Designing an antibody Fv against ribosomal protein bS6

Our target was bS6, a protein of the small ribosomal subunit, from Candidatus Collierbacteria. The site was the exposed face of a helix, with a strand on one side and loops on the other. Every structure and binding outcome I describe was computed, and none was measured in an assay.

The target sequence: METQYELIALFPTKMNDIMAEKTLADLSKASKFKVVEVDKWGIKQLAYPIKKETKAYYLRLVIEGGDTKTLANSLKLDESLLRHLLVKSDAKVPAKKAVKVGKETK

The starting Fv: VH: DVKLVESGGGLVKLGGSLKLSCAASGFTLSDYDMSWVRQTPEKRLELVATIFDVLNKTYHPDTMKGRFTISRDNAKNTLYLQMSSLKSEDTALYYCARIAPAPAVYFDYWGQGTTLTVSS VL: DVVMTQTPLSLPVSLGDPASISCRSSQSLLDYRGNTLLHWYLQKPGQSPKLLIYKASNRASGVPDKFSGSGSGTDFTLKISRVEAEDQGVYFCSQGINFPLTFGGGTKLEIK

A model of the two together, with the target as the first chain:
């Protein structure tokens, strides 16, 4: 009952990283996914331009249990993304409990 | 009905510590992004901290760096703000506020606030 | 940080007259989905702030249609068609485009 997926999304570098993370998490939750993990891969140079951008902010989520068709449609329609990739994962990643971590402001 | 009730404010000396509480009712706290917002004596509003529902990630503006910690207890449906190394400029009325569901980012409900006074 | 600038800081108005409050942001508040993430709050005397307008022009539940919001990009206006005593208080604009979420300095509306 806990099929997991990797969602990789590329955002414009001018987009606030907190807003990018919130956007992707909210889209996933609206499609009934539980977010298991969030990885900030950071700003990377693109091998070729996407929508005239030469760099992108890379964000990776591990999500489970939701409606992939609904999410895929939402991702296609969201103009805030440069690119996305949604891939099924056979490896099960335990849900993280973010008890009090998140000192990203450090 | 959505309700937010802050408590735990008071008079604290410079360098002291205090923990604020916000009891939520009418909704499940863990389903929402939540913030502490303060109003200074000059009536300016400032974001103090945000806790996101996803993995309880937290955000603190640079001006609150290292001194304030937002947290929540989902079993008690209660939001907290732990404050330490208090300065005179931390004197303010502290509000608990709920961020509306996506896609917009605005505060749809505010509590009544609890006052912190930092004395020398 | 996105700087929000409100004018005027103080707005004395005769009962029944219209009022207009300006808010300017240091950068565009248009998100990539086409939403304008500019919001207005009213803090009546002795009360906490309450949502008045969200996304530049949408009235919150229970807000009378005498309140209207407009503007785009970086320049925004809140209009009150006929000011009544119950409209007194401090009006704040705020932006939801970037963290930290920031607020204007407020406009105090008073009946003169």
């Amino acid at each position: 009952m806990e099929t997991q997926y990797e969602l990789i999304a590329l955002f414009p570098t001018k987009m606030n990283d907190i807003m990018a993370e919130k956007t992707l998490a909210d889209l996933s939750k609206a499609s009934k996914f539980k977010v298991v993990e969030v990885d900030k891969w950071g700003i990377k140079q693109l091998a070729y331009p996407i929508k005239k951008e030469t760099k992108a902010y890379y964000l990776r989520l591990v999500i489970e249990g939701g409606d992939t068709k609904t999410l895929a449609n939402s991702l296609k329609l969201d103009e805030s993304l440069l690119r996305h990739l949604l891939v099924k994962s056979d490896a099960k990643v335990p849900a993280k409990k973010a008890v009090k971590v998140g000192k990203e402001t450090k | 009905d959505v309700k937010l009730v802050e408590s735990g404010g008071g008079l604290v000396k410079l360098g002291g510590s205090l923990k604020l509480s916000c009891a939520a009712s009418g909704f499940t706290l863990s389903d929402y992004d939540m913030s502490w917002v303060r109003q200074t004596p000059e009536k300016r509003l400032e974001l103090v901290a945000t806790i996101f529902d996803v993995l309880n990630k937290t955000y603190h503006p640079d001006t609150m760096k290292g001194r304030f910690t937002i947290s929540r207890d989902n079993a008690k449906n209660t939001l907290y703000l732990q404050m330490s190394s208090l300065k005179s400029e931390d004197t303010a009325l502290y509000y608990c506020a709920r961020i509306a569901p996506a896609p917009a980012v605005y505060f749809d409900y505010w509590g009544q606030g609890t006052t912190l006074t930092v004395s020398s | 940080d996105v700087v929000m600038t409100q004018t005027p800081l103080s707005l004395p108005v005769s009962l029944g007259d219209p009022a207009s409050i300006s808010c300017r942001s240091s950068q565009s508040l248009l998100d990539y989905r086409g939403n304008t993430l500019l919001h207005w709050y009213l803090q009546k005397p002795g009360q906490s702030p309450k949502l008045l307008i969200y996304k530049a022009s949408n009235r919150a539940s229970g807000v009378p249609d005498k309140f209207s919001g407009s503007g785009s990009g970086t320049d925004f206006t809140l209009k009150i068609s006929r000011v009544e005593a119950e409209d007194q208080g401090v009006y704040f604009c705020s932006q939801g485009i970037n963290f930290p979420l920031t607020f204007g300095g407020g406009t105090k509306l008073e009946i003169k």

H: and L: mark the binder's heavy and light chains, and residues without a prefix belong to the target. Numbering is sequential along each chain.

At the start, H:Phe52, H:Tyr59, H:Val105 and L:Phe99 gathered around Ile18 and Met19 on the helix. Farther along, H:Lys57, H:Asp33 and H:Asp53 formed salt bridges with Glu21, Lys22 and Lys29, respectively. H:Val54 and H:Leu55 reached the strand, while L:Tyr32, L:Arg33 and L:Asn98 met the loops.

Round one tried H:D53Y/H:P103F, in CDR-H2 and CDR-H3. Owing to this pair, the modelled complex strengthened. H:Tyr53 gave up the salt bridge to Lys29 but still lay against it, and hydrogen-bonded to Asp26 and the backbone of Ala25 and Asp26. Where proline had made no steady contact, H:Phe103 reached Asp26 and Leu27. Covering more of the helix presumably outweighed the packing lost at H:Ala102 and L:Arg33, though this round could not divide the credit. Both substitutions were carried forward.

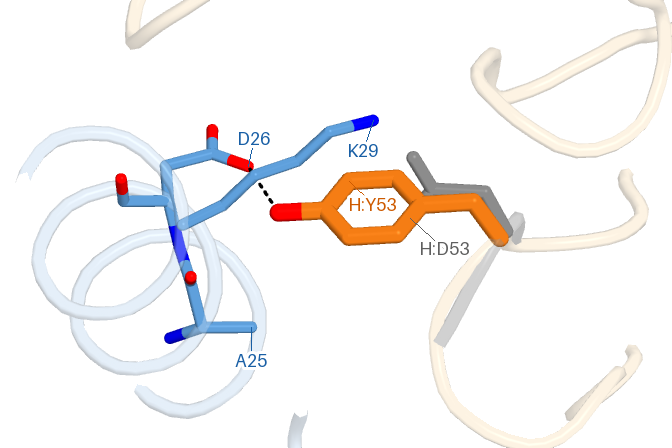
H:D53Y is shown with Ala25, Asp26 and Lys29, the old side chain in gray, the new one in orange and the target residues in blue. The close-ups each come from a single predicted structure, whose polar contacts are dashed; some don't hold up in repeat predictions, and the text doesn't count them.

Next came H:V54L, in CDR-H2, and the predicted call was worse. Valine had rested against Ala25 and Val35, between helix and strand. Leucine kept both and added Lys29, so the contacts alone did not explain the loss; perhaps the longer side chain fitted less comfortably. Valine stayed.

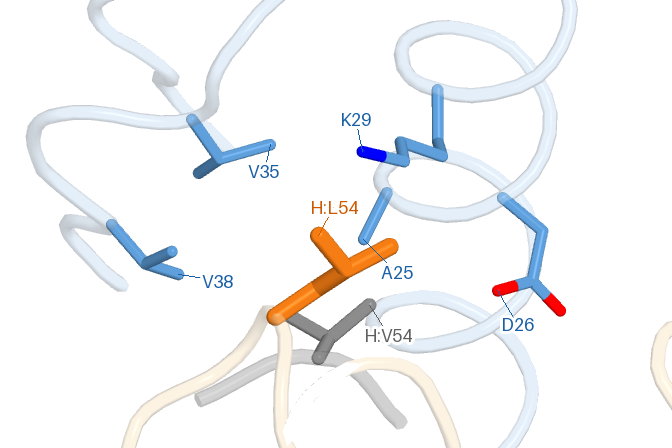
H:V54L is shown with Ala25, Asp26, Lys29, Val35 and Val38.

My read on round three, L:F99P in CDR-L3, was a probable loss in predicted affinity. Phenylalanine had covered Ile18 and Met19, whereas proline touched Asn16 and Ile18, and neighboring L:Asn98 lost its contact with Asn16. Giving up nonpolar contact with Met19 was a likely cost, and the ring was retained.

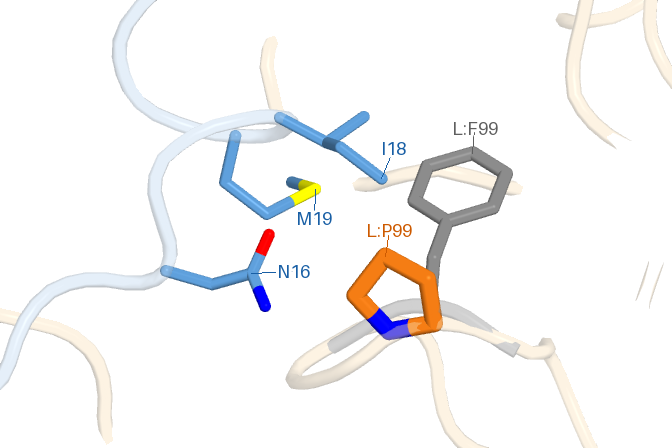
L:F99P is shown beside Asn16, Ile18 and Met19.

Round four combined H:D33S/H:F52L/H:Y53F/L:Y32E. Owing to this set, the computed complex weakened greatly, and the binder could not be placed reliably. The substitutions removed the charge facing Lys22, the ring against Ile18, the hydroxyl near Asp26 and the ring against Pro12, Met15 and Ser80. Any of those might have mattered, and the set was dropped.

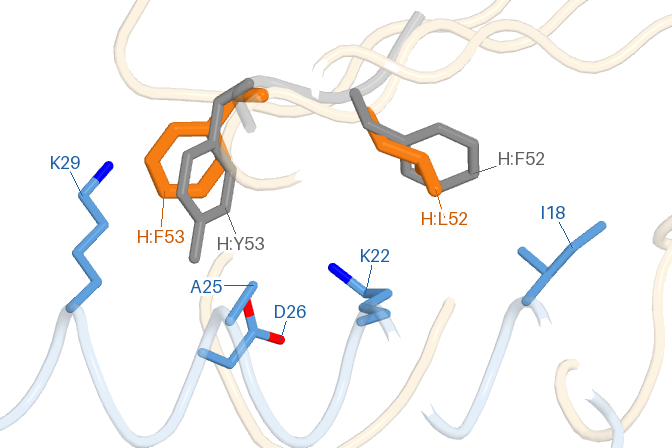
H:Y53F/H:F52L is shown with Ile18, Lys22, Ala25, Asp26 and Lys29, the variant laid onto the earlier design's pose.

For round five, H:Y59F/H:F103L/H:V105Y/L:Y32F, the predicted call was far worse. Yet H:Phe59 still met Ile18, H:Tyr105 still met Met19 and Lys22, and L:Phe32 kept its loop contacts and added Lys14. H:Leu103 stayed on Asp26 but exchanged Leu27 for Lys22 and Thr23. These modest shifts did not account for so large a drop. Nothing was kept.

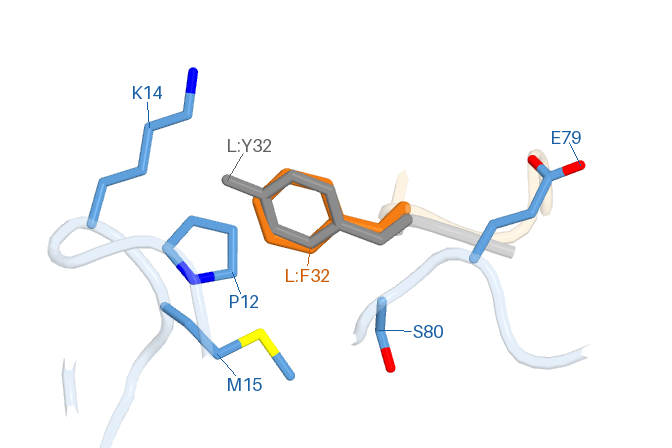
L:Y32F is shown among Pro12, Lys14, Met15, Glu79 and Ser80.

I read round six, H:Y59K/H:A102L/H:F103Y/L:Y32I, as probably a large loss in predicted affinity. No trustworthy arrangement of the complex emerged. Putting a charge beside Ile18, adding a hydroxyl near Leu27 or removing the ring beside Pro12 could each have hurt, but no single substitution could be blamed. The set was discarded.

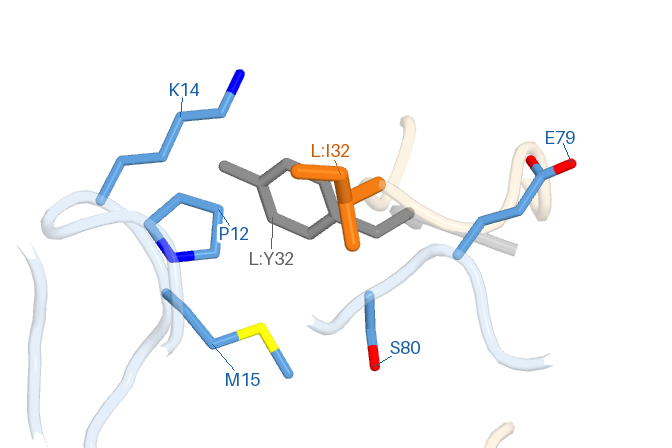
L:Y32I is shown among Pro12, Lys14, Met15, Glu79 and Ser80.

Round seven made just H:D33I, in CDR-H1. Owing to that substitution, the modelled complex weakened sharply and no longer had a dependable geometry. Aspartate had paired with the positive charge of Lys22, which isoleucine cannot do. I inferred that this salt bridge anchored the interface, and H:Asp33 remained.

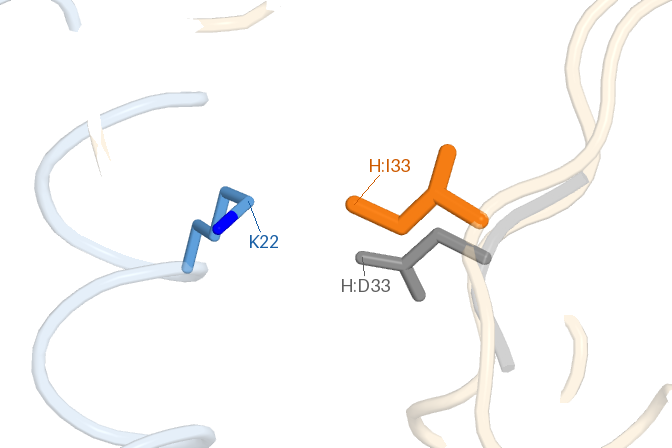
H:D33I is shown next to Lys22.

Round eight was H:A102L alone, in CDR-H3, and the predicted call was better. Alanine had only grazed Asp26, while leucine settled against Asp26, Lys29 and Ala30. Even charged residues offer carbon atoms to lean on, and leucine apparently had the reach to use them. It joined H:Tyr53 and H:Phe103 in the best design so far.

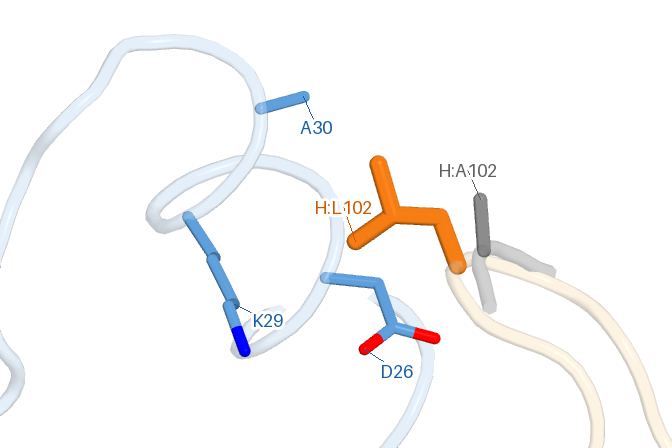
H:A102L is shown with Asp26, Lys29 and Ala30.

My read on round nine, H:F103G, was that computed affinity probably fell. H:Phe103 had lain against Asp26 and Leu27, with a backbone hydrogen bond to Asp26. Glycine merely brushed Lys22 and Asp26, and H:Asp33 now sat near the like charge of Asp26. Lost packing and a more flexible loop were plausible causes. Phenylalanine stayed.

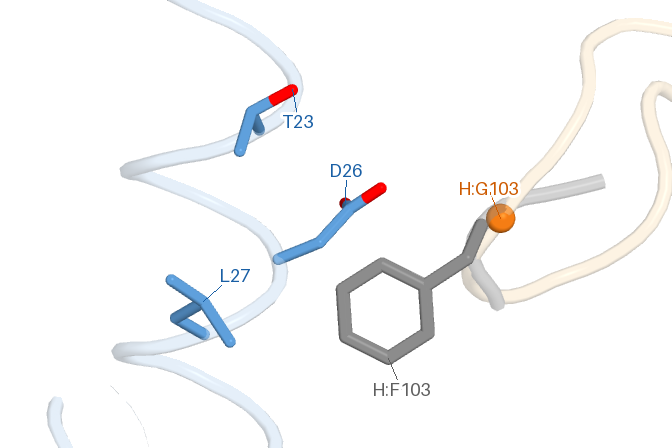
H:F103G is shown with Thr23, Asp26 and Leu27.

Round ten brought H:Y53H/L:R33K/L:N98Y/L:F99I. Owing to these substitutions, the predicted complex weakened severely, leaving the binder's position uncertain. The old residues had touched the helix around Asp26, the loops at Asp78 and Asn16, and the Ile18 and Met19 patch. With all those areas altered together, the cause could not be isolated, and none of the changes went forward.

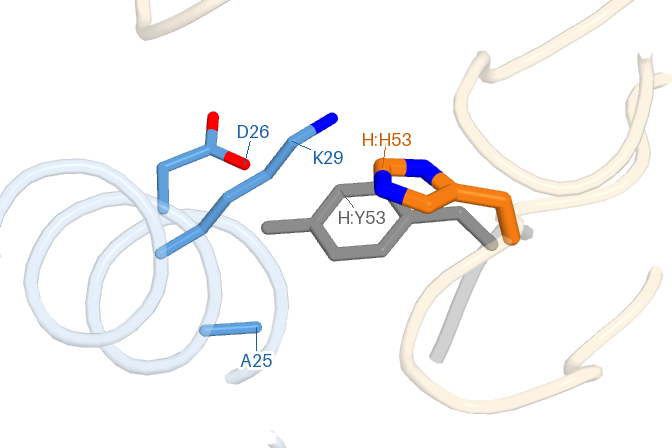
H:Y53H is shown with Ala25, Asp26 and Lys29.

For round eleven, H:K57Q/H:A100G/L:I97L/L:N98Q, the predicted call was better. H:Lys57 had paired with Glu21 but also sat near the positive Lys40; glutamine gave up both interactions and only skimmed Val38 and Lys40. L:Gln98 kept the contact with Asn16, L:Leu97 remained marginal, and H:Gly100, like the alanine before it, had no steady partner. Relief of repulsion may have helped, but the contacts did not settle the matter. All four entered the best design so far.

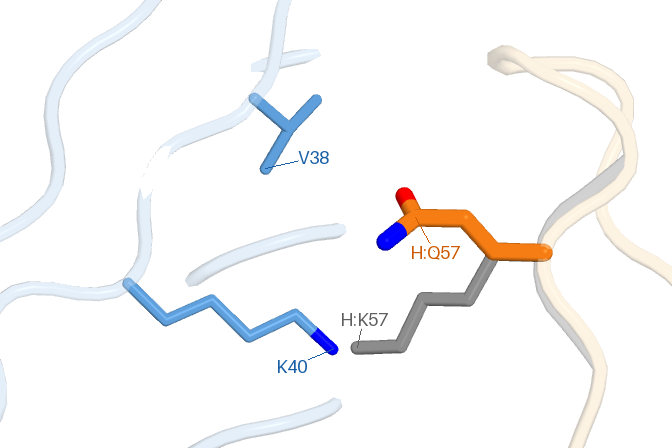
H:K57Q is shown with Val38 and Lys40, the old binder laid onto the new pose.

I read round twelve, the reversion H:F103P, as a probable loss in modelled affinity. Proline gave up the backbone hydrogen bond and the packing against Asp26, Leu27 and Ala30, and H:Leu102 came away from Lys29 and Ala30. New contacts from H:Val105 to Lys22 and L:Arg33 to Thr23 did not compensate. Phenylalanine seemed to support its neighbor too, and it was kept.

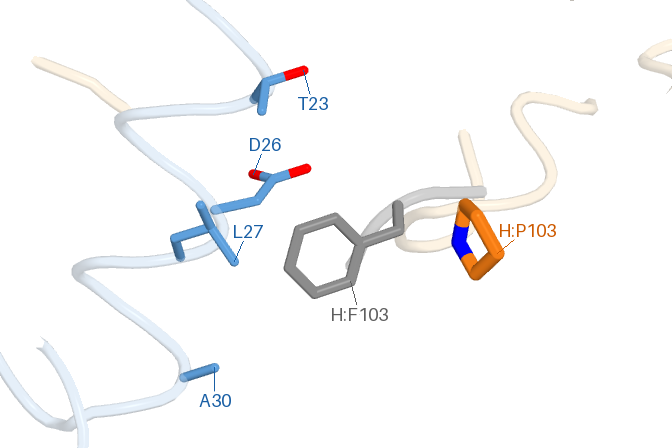
H:F103P is shown with Thr23, Asp26, Leu27 and Ala30.

Round thirteen tried H:Y53M, and with it the predicted complex stayed about as strong as before. Methionine kept the Lys29 contact but lost tyrosine's hydrogen bonds, and H:Asp31 lost its backbone bond to Lys29. Meanwhile H:Phe52 and the backbone of H:Ala104 engaged Lys22, and H:Val54 reached Lys29. Either the new contacts compensated or the old bonds were worth little. Without a gain, tyrosine remained.

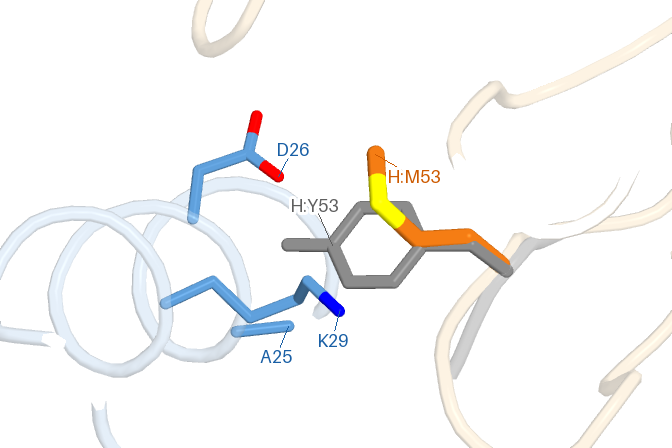
H:Y53M is shown with Ala25, Asp26 and Lys29.

For round fourteen, H:V105P/L:L37N, the computed call was no real difference. In CDR-H3, proline touched Met19 as valine had, suggesting that either compact nonpolar residue could serve. In CDR-L1, neither L:Leu37 nor its replacement made steady contact with the target. The pair was not adopted.

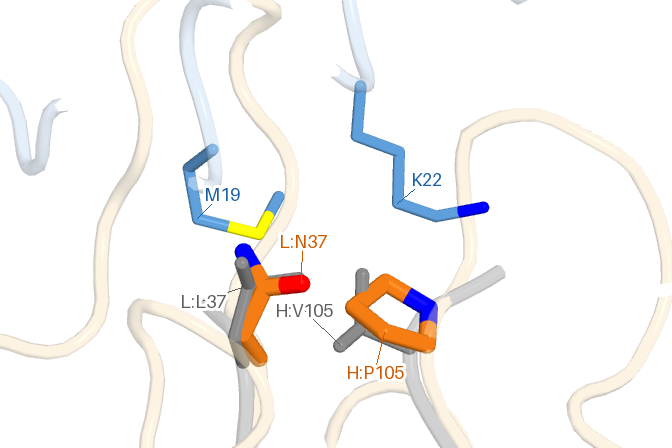
H:V105P/L:L37N is shown with Met19 and Lys22.

My read on round fifteen, H:F103N, was a probable drop in predicted affinity. Asparagine made only glancing contact with Met19, Lys22, Thr23 and Asp26, leaving Leu27 and Ala30 behind. H:Val105 gained Lys22, but H:Leu102 lost Lys29. A small polar amide apparently could not replace a broad nonpolar ring, so the ring stayed.

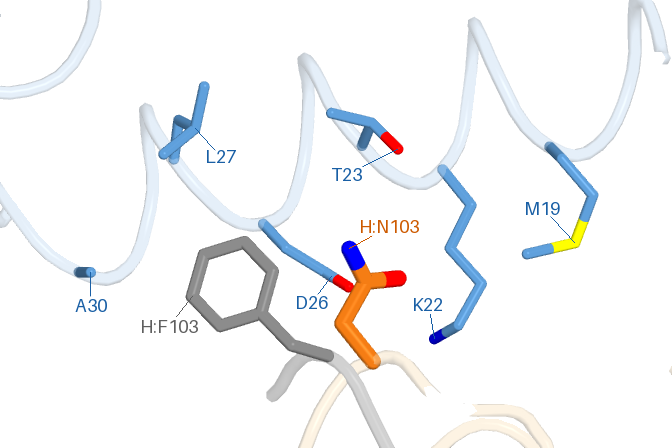
H:F103N is shown with Met19, Lys22, Thr23, Asp26, Leu27 and Ala30.

Round sixteen combined H:L55A/H:L102D/H:F103E/L:Q98S. Owing to this set, the modelled complex weakened greatly. H:Leu55 had spanned Val36, Glu37 and Val38, whereas alanine scarcely reached Val38. H:Asp102 lost hold of the helix, and H:Glu103 put a negative charge near Asp26. Lost packing and repulsion probably outweighed a new hydrogen bond from L:Ser98 to Asn16, though their shares were unknown. The set was dropped.

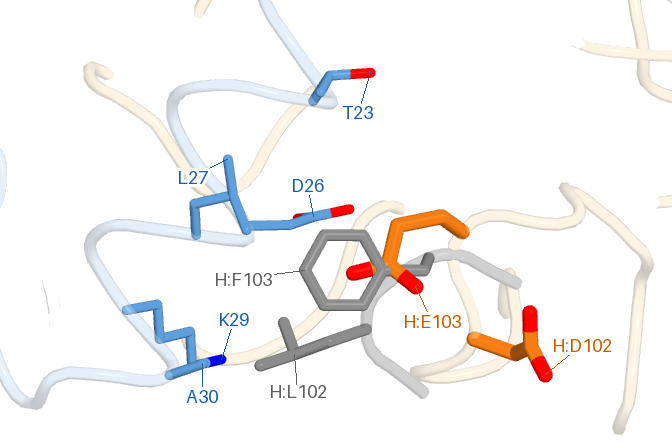
H:F103E/H:L102D is shown with Thr23, Asp26, Leu27, Lys29 and Ala30.

Round seventeen was the reversion H:L102A, and the predicted call was worse. Alanine held none of leucine's contacts with Asp26, Lys29 and Ala30, and H:Phe103 lost its backbone hydrogen bond to Asp26. This mirrored round twelve and suggested that the two neighbors held each other against the helix. Leucine was retained.

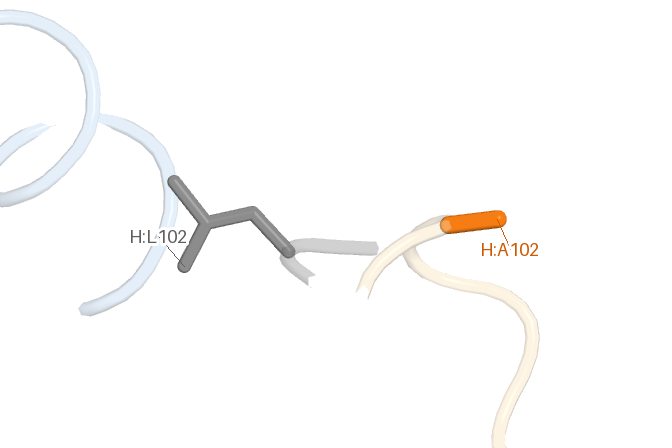
H:L102A is shown with the old binder laid onto the new pose and no target residue close enough to draw.

I read round eighteen, H:Y53D/H:L55K/H:L102N/L:Y32K, as probably a large loss in computed affinity. The binder found no convincing placement. Aromatic or aliphatic side chains that had met the helix, strand and loops all became charged or polar, which plausibly undermined packing across the site. No one substitution could be singled out, and none was kept.

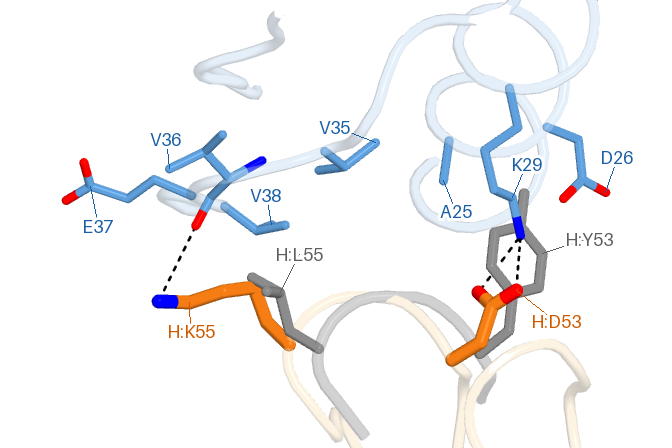
H:L55K/H:Y53D is shown with Ala25, Asp26, Lys29 and Val35 through Val38.

The best design overall was therefore the one from round eleven, carrying H:D53Y/H:K57Q/H:A100G/H:A102L/H:P103F/L:I97L/L:N98Q. It was predicted to bind far better than the start, with a confidently modelled interface.

Its sequence: VH: DVKLVESGGGLVKLGGSLKLSCAASGFTLSDYDMSWVRQTPEKRLELVATIFYVLNQTYHPDTMKGRFTISRDNAKNTLYLQMSSLKSEDTALYYCARIGPLFAVYFDYWGQGTTLTVSS VL: DVVMTQTPLSLPVSLGDPASISCRSSQSLLDYRGNTLLHWYLQKPGQSPKLLIYKASNRASGVPDKFSGSGSGTDFTLKISRVEAEDQGVYFCSQGLQFPLTFGGGTKLEIK

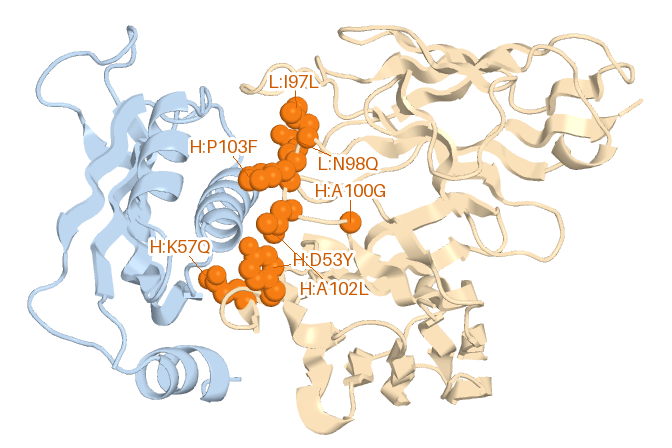
The whole final complex is shown with the target in pale blue, the binder in pale orange and the side chains that differ from the start as orange spheres.

So what did this target want? The predictions favored an acidic anchor, H:Asp33 facing Lys22, together with large nonpolar side chains, H:Leu102 and H:Phe103, covering the helix from Asp26 to Ala30. They preferred phenylalanine to proline at L:99, over Ile18 and Met19, and valine to leucine at H:54, between helix and strand. There was some freedom at H:53, where tyrosine or methionine could lie against Lys29, and apparently at H:105, where valine or proline met Met19.

Less certainly, since these positions changed only in groups, the predictions favored neutral glutamine at H:57 near Lys40, leucine at H:55 along the strand, and the original aromatic residues at H:52, H:59 and L:32. They argued against making the anchor nonpolar, shrinking H:Leu102 or H:Phe103, and replacing several well-packed side chains at once, and probably also against bringing new negative charge up to Asp26.